Designing a minibinder against a DUF7683 domain-containing protein

The surface that the binder covers is a stretch of beta strands, together with nearby loops and part of a helix, on a DUF7683 domain-containing protein from Enterobacteriaceae. It mixes hydrophobic side chains with acidic and other polar groups. The binder is a helical protein of 86 residues. All structures and binding outcomes here are predictions drawn from modelled interfaces, not measurements.

Target sequence, possibly one domain of the full protein: MIVYSIDVYSKTDELLLYEIIISQRNVAALYDIMGISDEDEADFSHGIGVYNINEKQARLLEKLIGKIFYSEDLIFQLSGGEL

Starting binder sequence: SNAKRIAQNYRKKSEGLREILKIPGDVPPELRQRGEERFEELEELLEIFDELSEEEQEEFIEELPQALRELVEAVQEVLEALRRSQ

Structure prediction before any mutation:
């Protein structure tokens, strides 16, 4: 089973600060929010790849998960991995 | 840098996939060996990555997805064999 997370990094020291786990109920919406092409669907579904999250995408993710997390001082990437 | 964050993620993924190769079960030895070979190939690329300049890393990072894909495929065969043995 692939678990997806929003990986949050500090801009100043580039360290991973924390991960926000995406509920499995919300995974289907990730494809549209992140703009996953038909070509990349196989990779995305297997947790391959790391995707930068821009501000627009972050605001959509906030609405999807019901949690405000965006800050200009942080870097956000979406990734997946086998649990 | 972006490339360094991506590489850190791939290393973490590869380590998790390698742990699956160690799960006990009646799995053909050649499947486990193939998985270890794919892991070693990806590890080799990550070692090369660590030695590159930042500019070179940004270009080289694009070589990693295929190696990770091959490791995922090999691990999926081990997982399938484990399911059949249970």
């Amino acid at each position: 089973m692939i678990v997806y997370s929003i990986d949050v990094y500090s801009k100043t020291d580039e360290l991973l600060l924390y991960e926000i786990i995406i509920s499995q109920r919300n995974v289907a919406a990730l494809y549209d929010i992140m703009g996953i092409s038909d070509e990349d669907e196989a990779d995305f579904s297997h947790g391959i790849g790391v995707y930068n999250i821009n501000e627009k995408q972050a605001r959509l993710l906030e609405k999807l998960i019901g949690k405000i997390f965006y800050s200009e001082d942080l870097i956000f990437q979406l990734s997946g991995g086998e649990l | 840098s972006n490339a360094k964050r991506i590489a850190q993620n791939y290393r973490k993924k590869s380590e998790g996939l390698r742990e699956i190769l160690k799960i006990p079960g009646d799995v053909p030895p050649e499947l486990r060996q193939r998985g270890e070979e794919r892991f070693e190939e990806l590890e080799e690329l990550l070692e090369i990555f660590d030695e590159l300049s930042e500019e070179e890393q940004e270009e080289f990072i694009e070589e990693l997805p295929q190696a990770l894909r091959e490791l995922v495929e090999a691990v999926q065969e081990v997982l399938e064999a484990l399911r059949r043995s249970q």

At the start, the binder's first helix makes most of the contacts, while its third helix lies against target I48 and D43. Each step applies one or more swaps to the parent sequence, meaning the best design so far. Swap positions always refer to the binder.

The first step changes R to K at position 5, I to E at position 6, L to M at position 68 and R to P at position 69. The variant scores far below the parent sequence. Binder R5 had rested on target Y9, I75 and Q77 and paired with target E14, binder I6 had covered target V50, and binder L68 and R69 had shared target I48, with R69 also bridging to target D43. No reliable bound arrangement remains. A charge beside valine and a proline within a helix are both plausible causes.

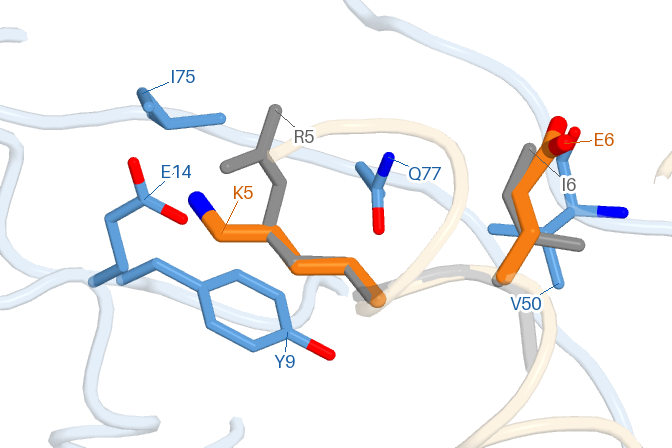
R to K at position 5 and I to E at position 6, laid onto the parent's pose, with old side chains gray, new ones orange and target Y9, E14, V50, I75 and Q77 blue. In every panel, a dashed line is a polar contact in that particular model; some don't hold up in repeat predictions, and the text doesn't count them.

Next come Y to Q at position 10, P to A at position 65 and L to V at position 79. This is expected to be a much weaker binder, and its placement is uncertain. Binder Y10 had lain over target G49 and V50, whereas P65 and L79 only grazed the target. Losing the ring may matter most, though the swaps are not tested apart.

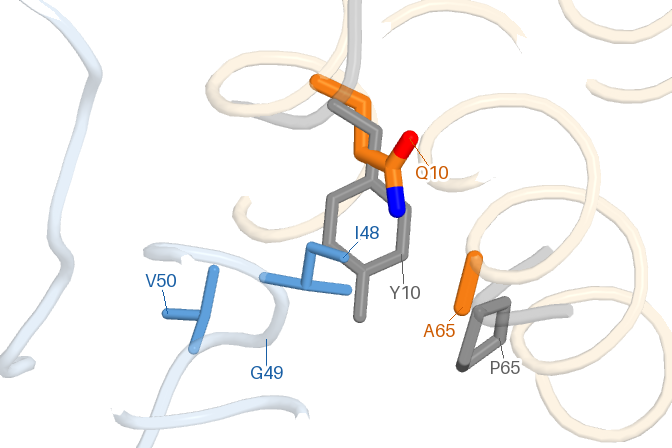
Y to Q at position 10 and P to A at position 65, with target I48, G49 and V50.

With K to Y at position 12, P to W at position 65 and L to Y at position 79, the modelled interface deteriorates sharply. The salt bridge from binder K12 to target E19 is removed, and bulky rings enter two marginal sites. The variant has no dependable pose to show which change is responsible.

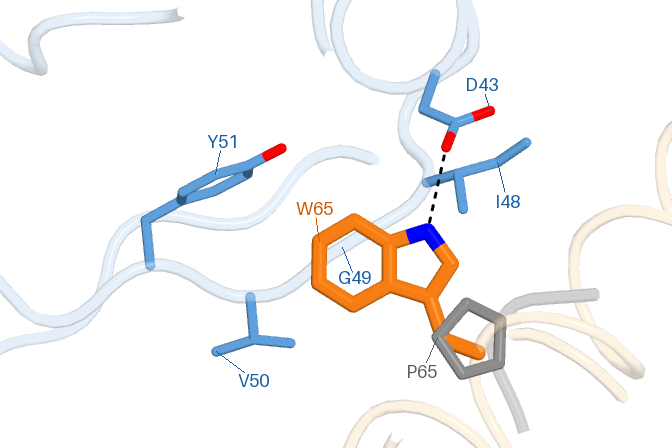
P to W at position 65, with target D43, I48, G49, V50 and Y51.

A single swap, V to Y at position 72, scores below the parent sequence. The valine, on the third helix, had nestled against target I48. Tyrosine may be awkward to accommodate in this particular design, but the complex is too uncertain to tell.

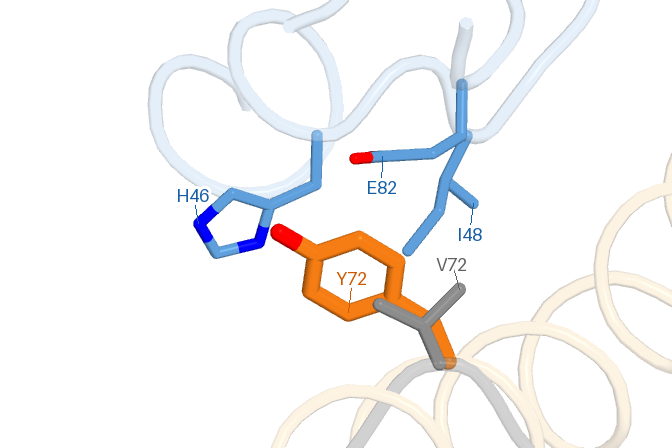
V to Y at position 72, with target H46, I48 and E82.

The following step changes N to D at position 2, R to H at position 5, K to T at position 12 and K to H at position 13. Predicted binding is far weaker, with no settled pose. Besides the salt bridges of R5 and K12, the binder had hydrogen bonds from N2 to target Q77 and from K13 to the backbone of target G47 and G80. Removing positive charges while adding a negative one probably suits this acidic surface poorly.

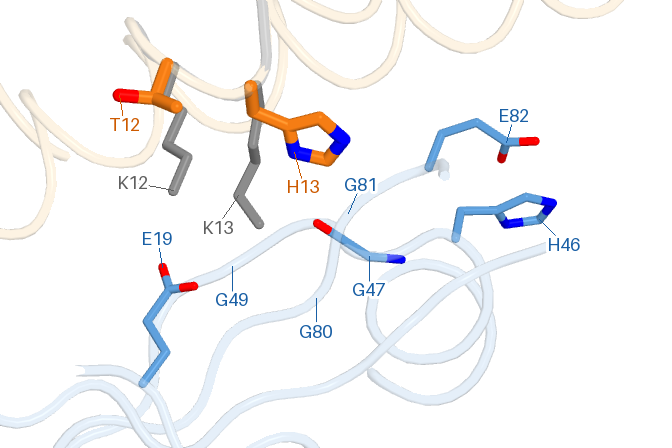
K to H at position 13 and K to T at position 12, laid onto the parent's pose near target E19, G47, G80 and E82.

Swapping N to Y at position 9 makes the modelled interface deteriorate greatly. The asparagine, on the first helix, had touched target V50 and hydrogen bonded to target S79. With tyrosine in this sequence the binder cannot be placed reliably, so no new contacts are available to explain the drop.

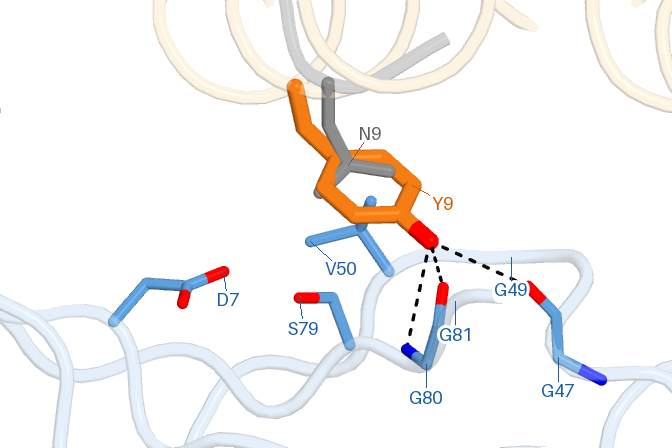
N to Y at position 9, with target G47, G49, V50 and S79.

Y to H at position 10 is expected to give a weaker binder. The smaller, more polar ring may cover target G49 and V50 less well than tyrosine does, although the variant's position on the target is unresolved.

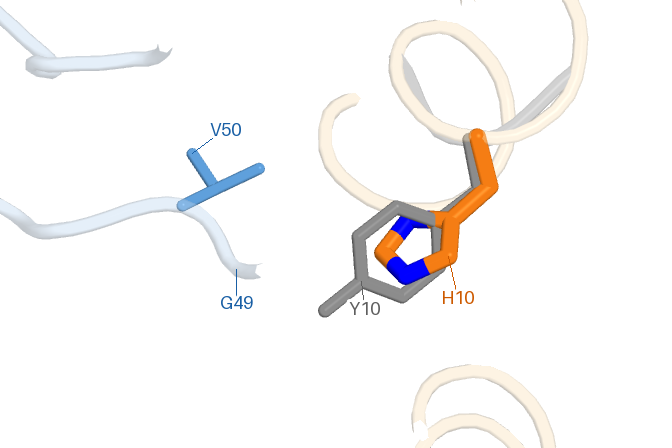
Y to H at position 10, with target G49 and V50.

N to Q at position 9 scores below the parent sequence. Glutamine keeps the amide but carries it one carbon farther out, which could upset the hydrogen bond to target S79. There is no trustworthy pose to confirm this.

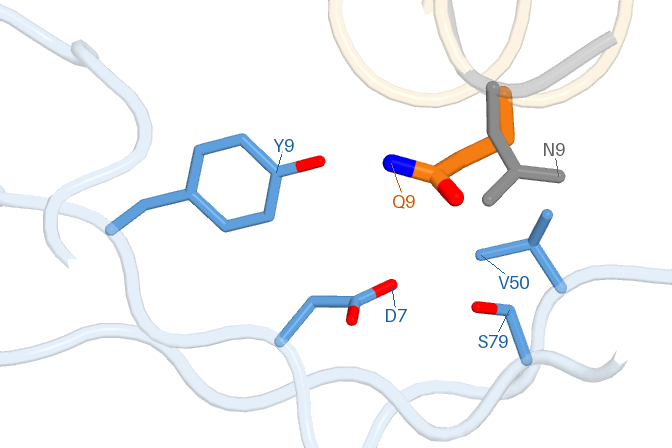
N to Q at position 9, laid onto the parent's pose near target D7, Y9, V50 and S79.

With P to K at position 65, the modelled interface improves greatly. Proline had only brushed target I48, whereas lysine lies against target I48 and D43 and forms a salt bridge with D43. The gain probably comes from placing a long, positive side chain beside that acid, and removing proline may also steady the third helix. This variant replaces the starting design as the parent sequence.

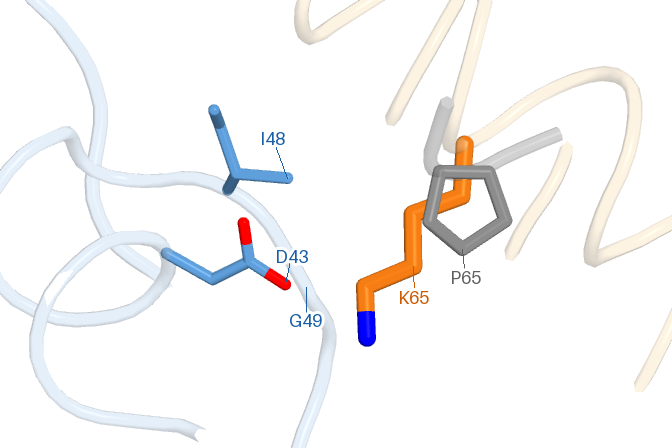
P to K at position 65, with target D43, I48 and G49.

The next step combines N to Y at position 9, Y to F at position 10 and V to Y at position 72. It scores above the parent sequence, and all three swaps are carried forward. Binder Y9 gives up the hydrogen bond to target S79 but bonds to the backbone of target G47 and G49 and rests on target G49, V50 and S79. Binder F10 has no lasting contact, and I6 eases off target V50. Binder Y72 meets target H46 and I48, as valine did just before. Binder K13 shifts a backbone hydrogen bond from target G47 to H46 and gains a salt bridge to target E82. Both new tyrosines scored worse alone in the starting design, so their effect seems to depend on the surrounding sequence.

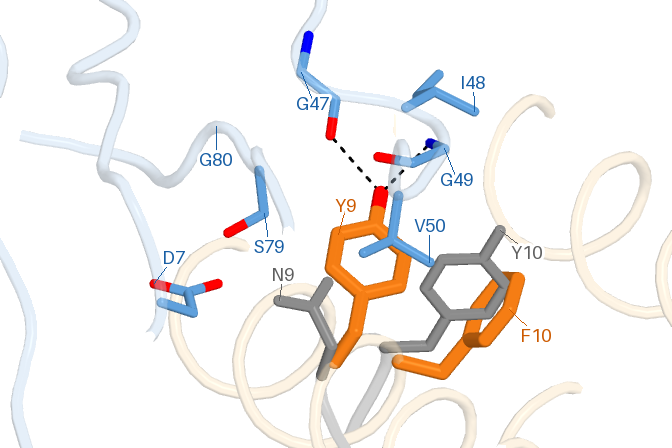
N to Y at position 9 and Y to F at position 10, with target G47, G49, V50 and S79.

Changing S to N at position 1, R to L at position 5 and I to T at position 20 is expected to make a far weaker binder. Binder S1 and R5 had both engaged target E14, and binder I20 had leaned on target E82. Leucine cannot reproduce the arginine's salt bridge, a likely cost, but no clear docking emerges.

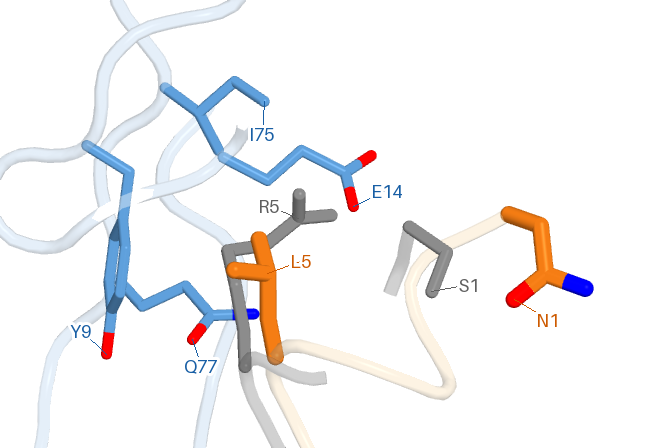
R to L at position 5 and S to N at position 1, with target Y9, E14, I75 and Q77.

N to L at position 2, K to R at position 4 and I to S at position 6 together score far below the parent sequence, leaving the pose in doubt. Leucine cannot make the side-chain hydrogen bond that asparagine offers target Q77. Binder K4 and I6 had only skimmed the target, so the contacts hardly explain so large a fall.

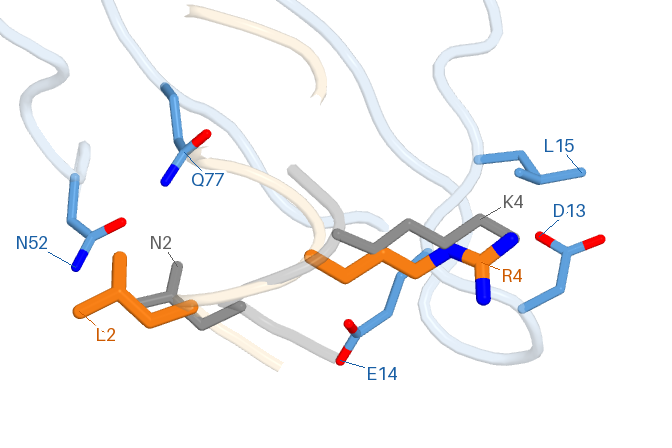
N to L at position 2 and K to R at position 4, with target D13, E14, L15 and Q77.

Another step changes R to F at position 18, Y to V at position 72, L to R at position 79 and R to E at position 83. The modelled interface improves, and all four swaps enter the parent sequence. Binder R79 forms a salt bridge from the third helix to target E82, where leucine had no persistent contact. The restored V72 still meets target H46 and I48, while positions 18 and 83 have no stable target partner before or after. The new bridge is a plausible explanation, but its effect is not isolated.

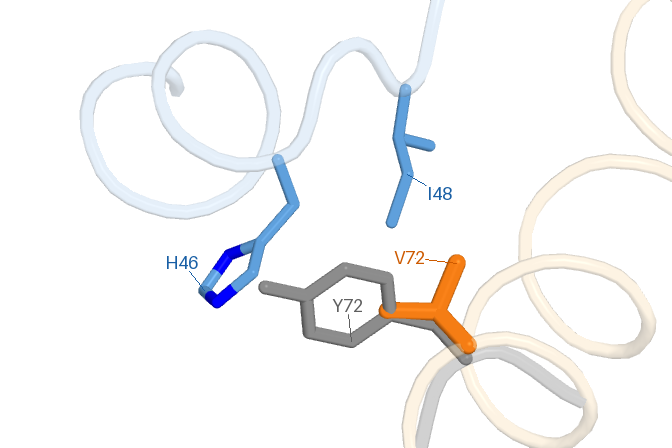
Y to V at position 72, with target H46 and I48.

With Q to K at position 8, V to N at position 72 and R to H at position 79, the design is expected to be a much weaker binder and has no reliable placement. Binder Q8 had hydrogen bonded to the backbone of target E14 and L16. Asparagine puts a polar group where valine met target I48, and the shorter, mostly neutral histidine is unlikely to keep the bridge to target E82. Any of these could contribute.

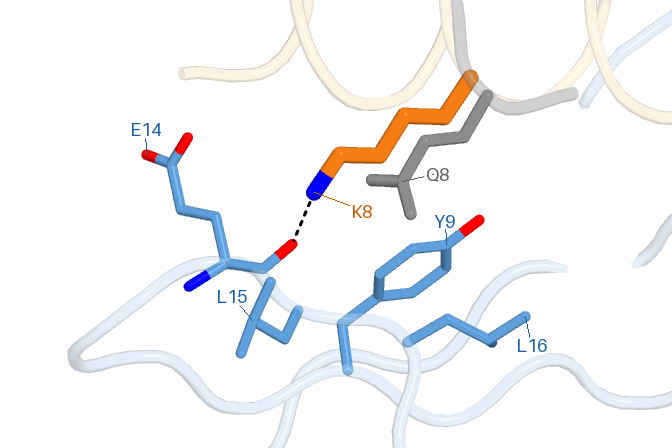
Q to K at position 8, with target Y9, E14, L15 and L16.

The swaps Q to L at position 8, Y to L at position 9, I to N at position 20 and R to K at position 69 score far below the parent sequence. Neither leucine side chain can hydrogen bond to the target's loops as binder Q8 and Y9 did. The binder's contacts from I20 to target E82 and from R69 to target D43 and I48 may suffer too, though the bound geometry is unclear.

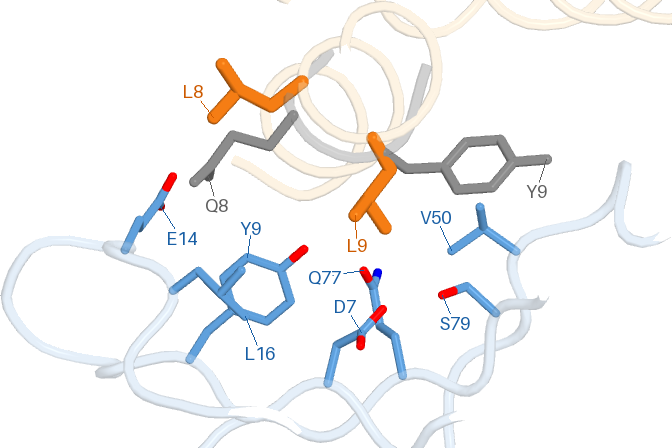
Y to L at position 9 and Q to L at position 8, with target E14, L16, V50 and S79.

Next are Y to N at position 9, G to Q at position 16, E to P at position 54 and K to P at position 65. The modelled interface deteriorates badly, although the binder keeps a defined pose. Binder N9 returns to target V50 and S79 without the tyrosine's backbone bonds, and P65 loses the bridge to target D43. Binder Q16 scarcely reaches the target, and P54, with no steady contact, may disturb the third helix. Binder I6 and F10 settle on target V50, but backbone hydrogen bonds to target D13, E14 and H46 disappear.

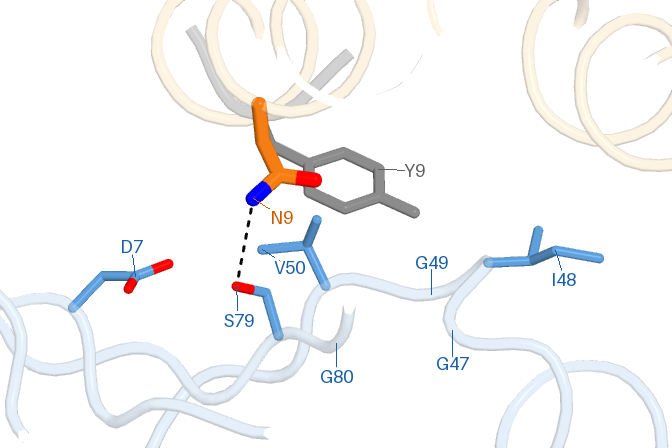
Y to N at position 9, with target G47, G49, V50 and S79.

Q to N at position 8 scores about level with the parent sequence, which stays as it is. The shorter amide hydrogen bonds to target Y9 instead of the backbone of target E14 and L16. Binder K4 loses its bond to target D13, and binder R5 its bridge to target E14. These loop contacts therefore seem at least partly replaceable.

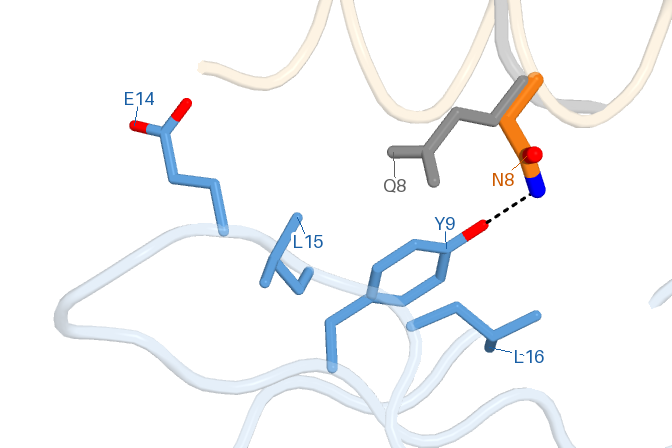
Q to N at position 8, with target Y9, E14, L15 and L16.

Swapping G to N at position 16, L to Y at position 17 and R to K at position 79 is expected to give a weaker binder. Binder N16 makes no lasting contact, Y17 adds a hydrogen bond to the backbone of target E82, and K79 keeps the bridge to that residue. Binder Q76 also bonds to target E82, but binder K13 loses its salt bridge there, along with its contacts to target H46 and G47. The new partners may displace K13 at a net cost.

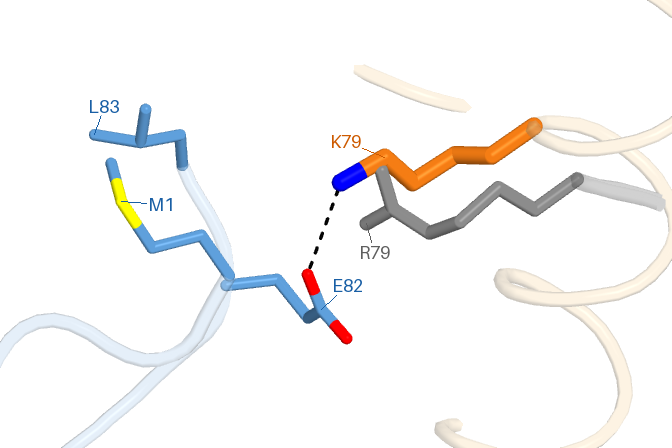
R to K at position 79, with target M1, E82 and L83.

The best design overall differs from the start by N to Y at position 9, Y to F at position 10, R to F at position 18, P to K at position 65, L to R at position 79 and R to E at position 83. It scores far above the starting design, and its interface is modelled with confidence.

Final binder sequence: SNAKRIAQYFRKKSEGLFEILKIPGDVPPELRQRGEERFEELEELLEIFDELSEEEQEEFIEELKQALRELVEAVQEVREALERSQ

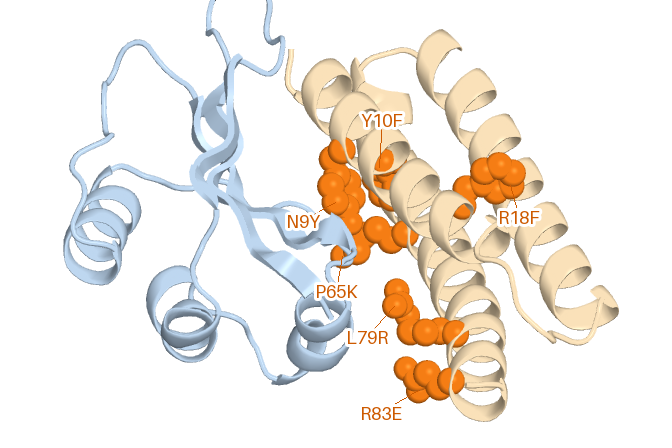
The whole final complex, with the target pale blue, the binder pale orange and side chains that differ from the start as orange spheres.

The predictions favor a binder that meets this target's acids with long, positive side chains. The clearest evidence is for lysine at position 65, which joins binder R69 at target D43. Binder R5 likewise pairs with target E14, binder K12 with target D7 and E19, and binder K13 and R79 with target E82. Hydrophobic contact comes from binder L68 and V72 on target I48, and from binder L17 and I20 alongside target E82. Tyrosine at position 9 suits the target's loop from G47 to V50, but is favored only in designs that also carry K65 and F10. Position 8 accepts either amide.

The predictions generally disfavor stripping positive charge from the contact face, replacing hydrogen-bonding side chains with leucine, making hydrophobic contacts polar, putting proline in the third helix, and crowding target E82 at the expense of binder K13. These cautions come from combined swaps, so they are firmer as patterns than as rules for any one position.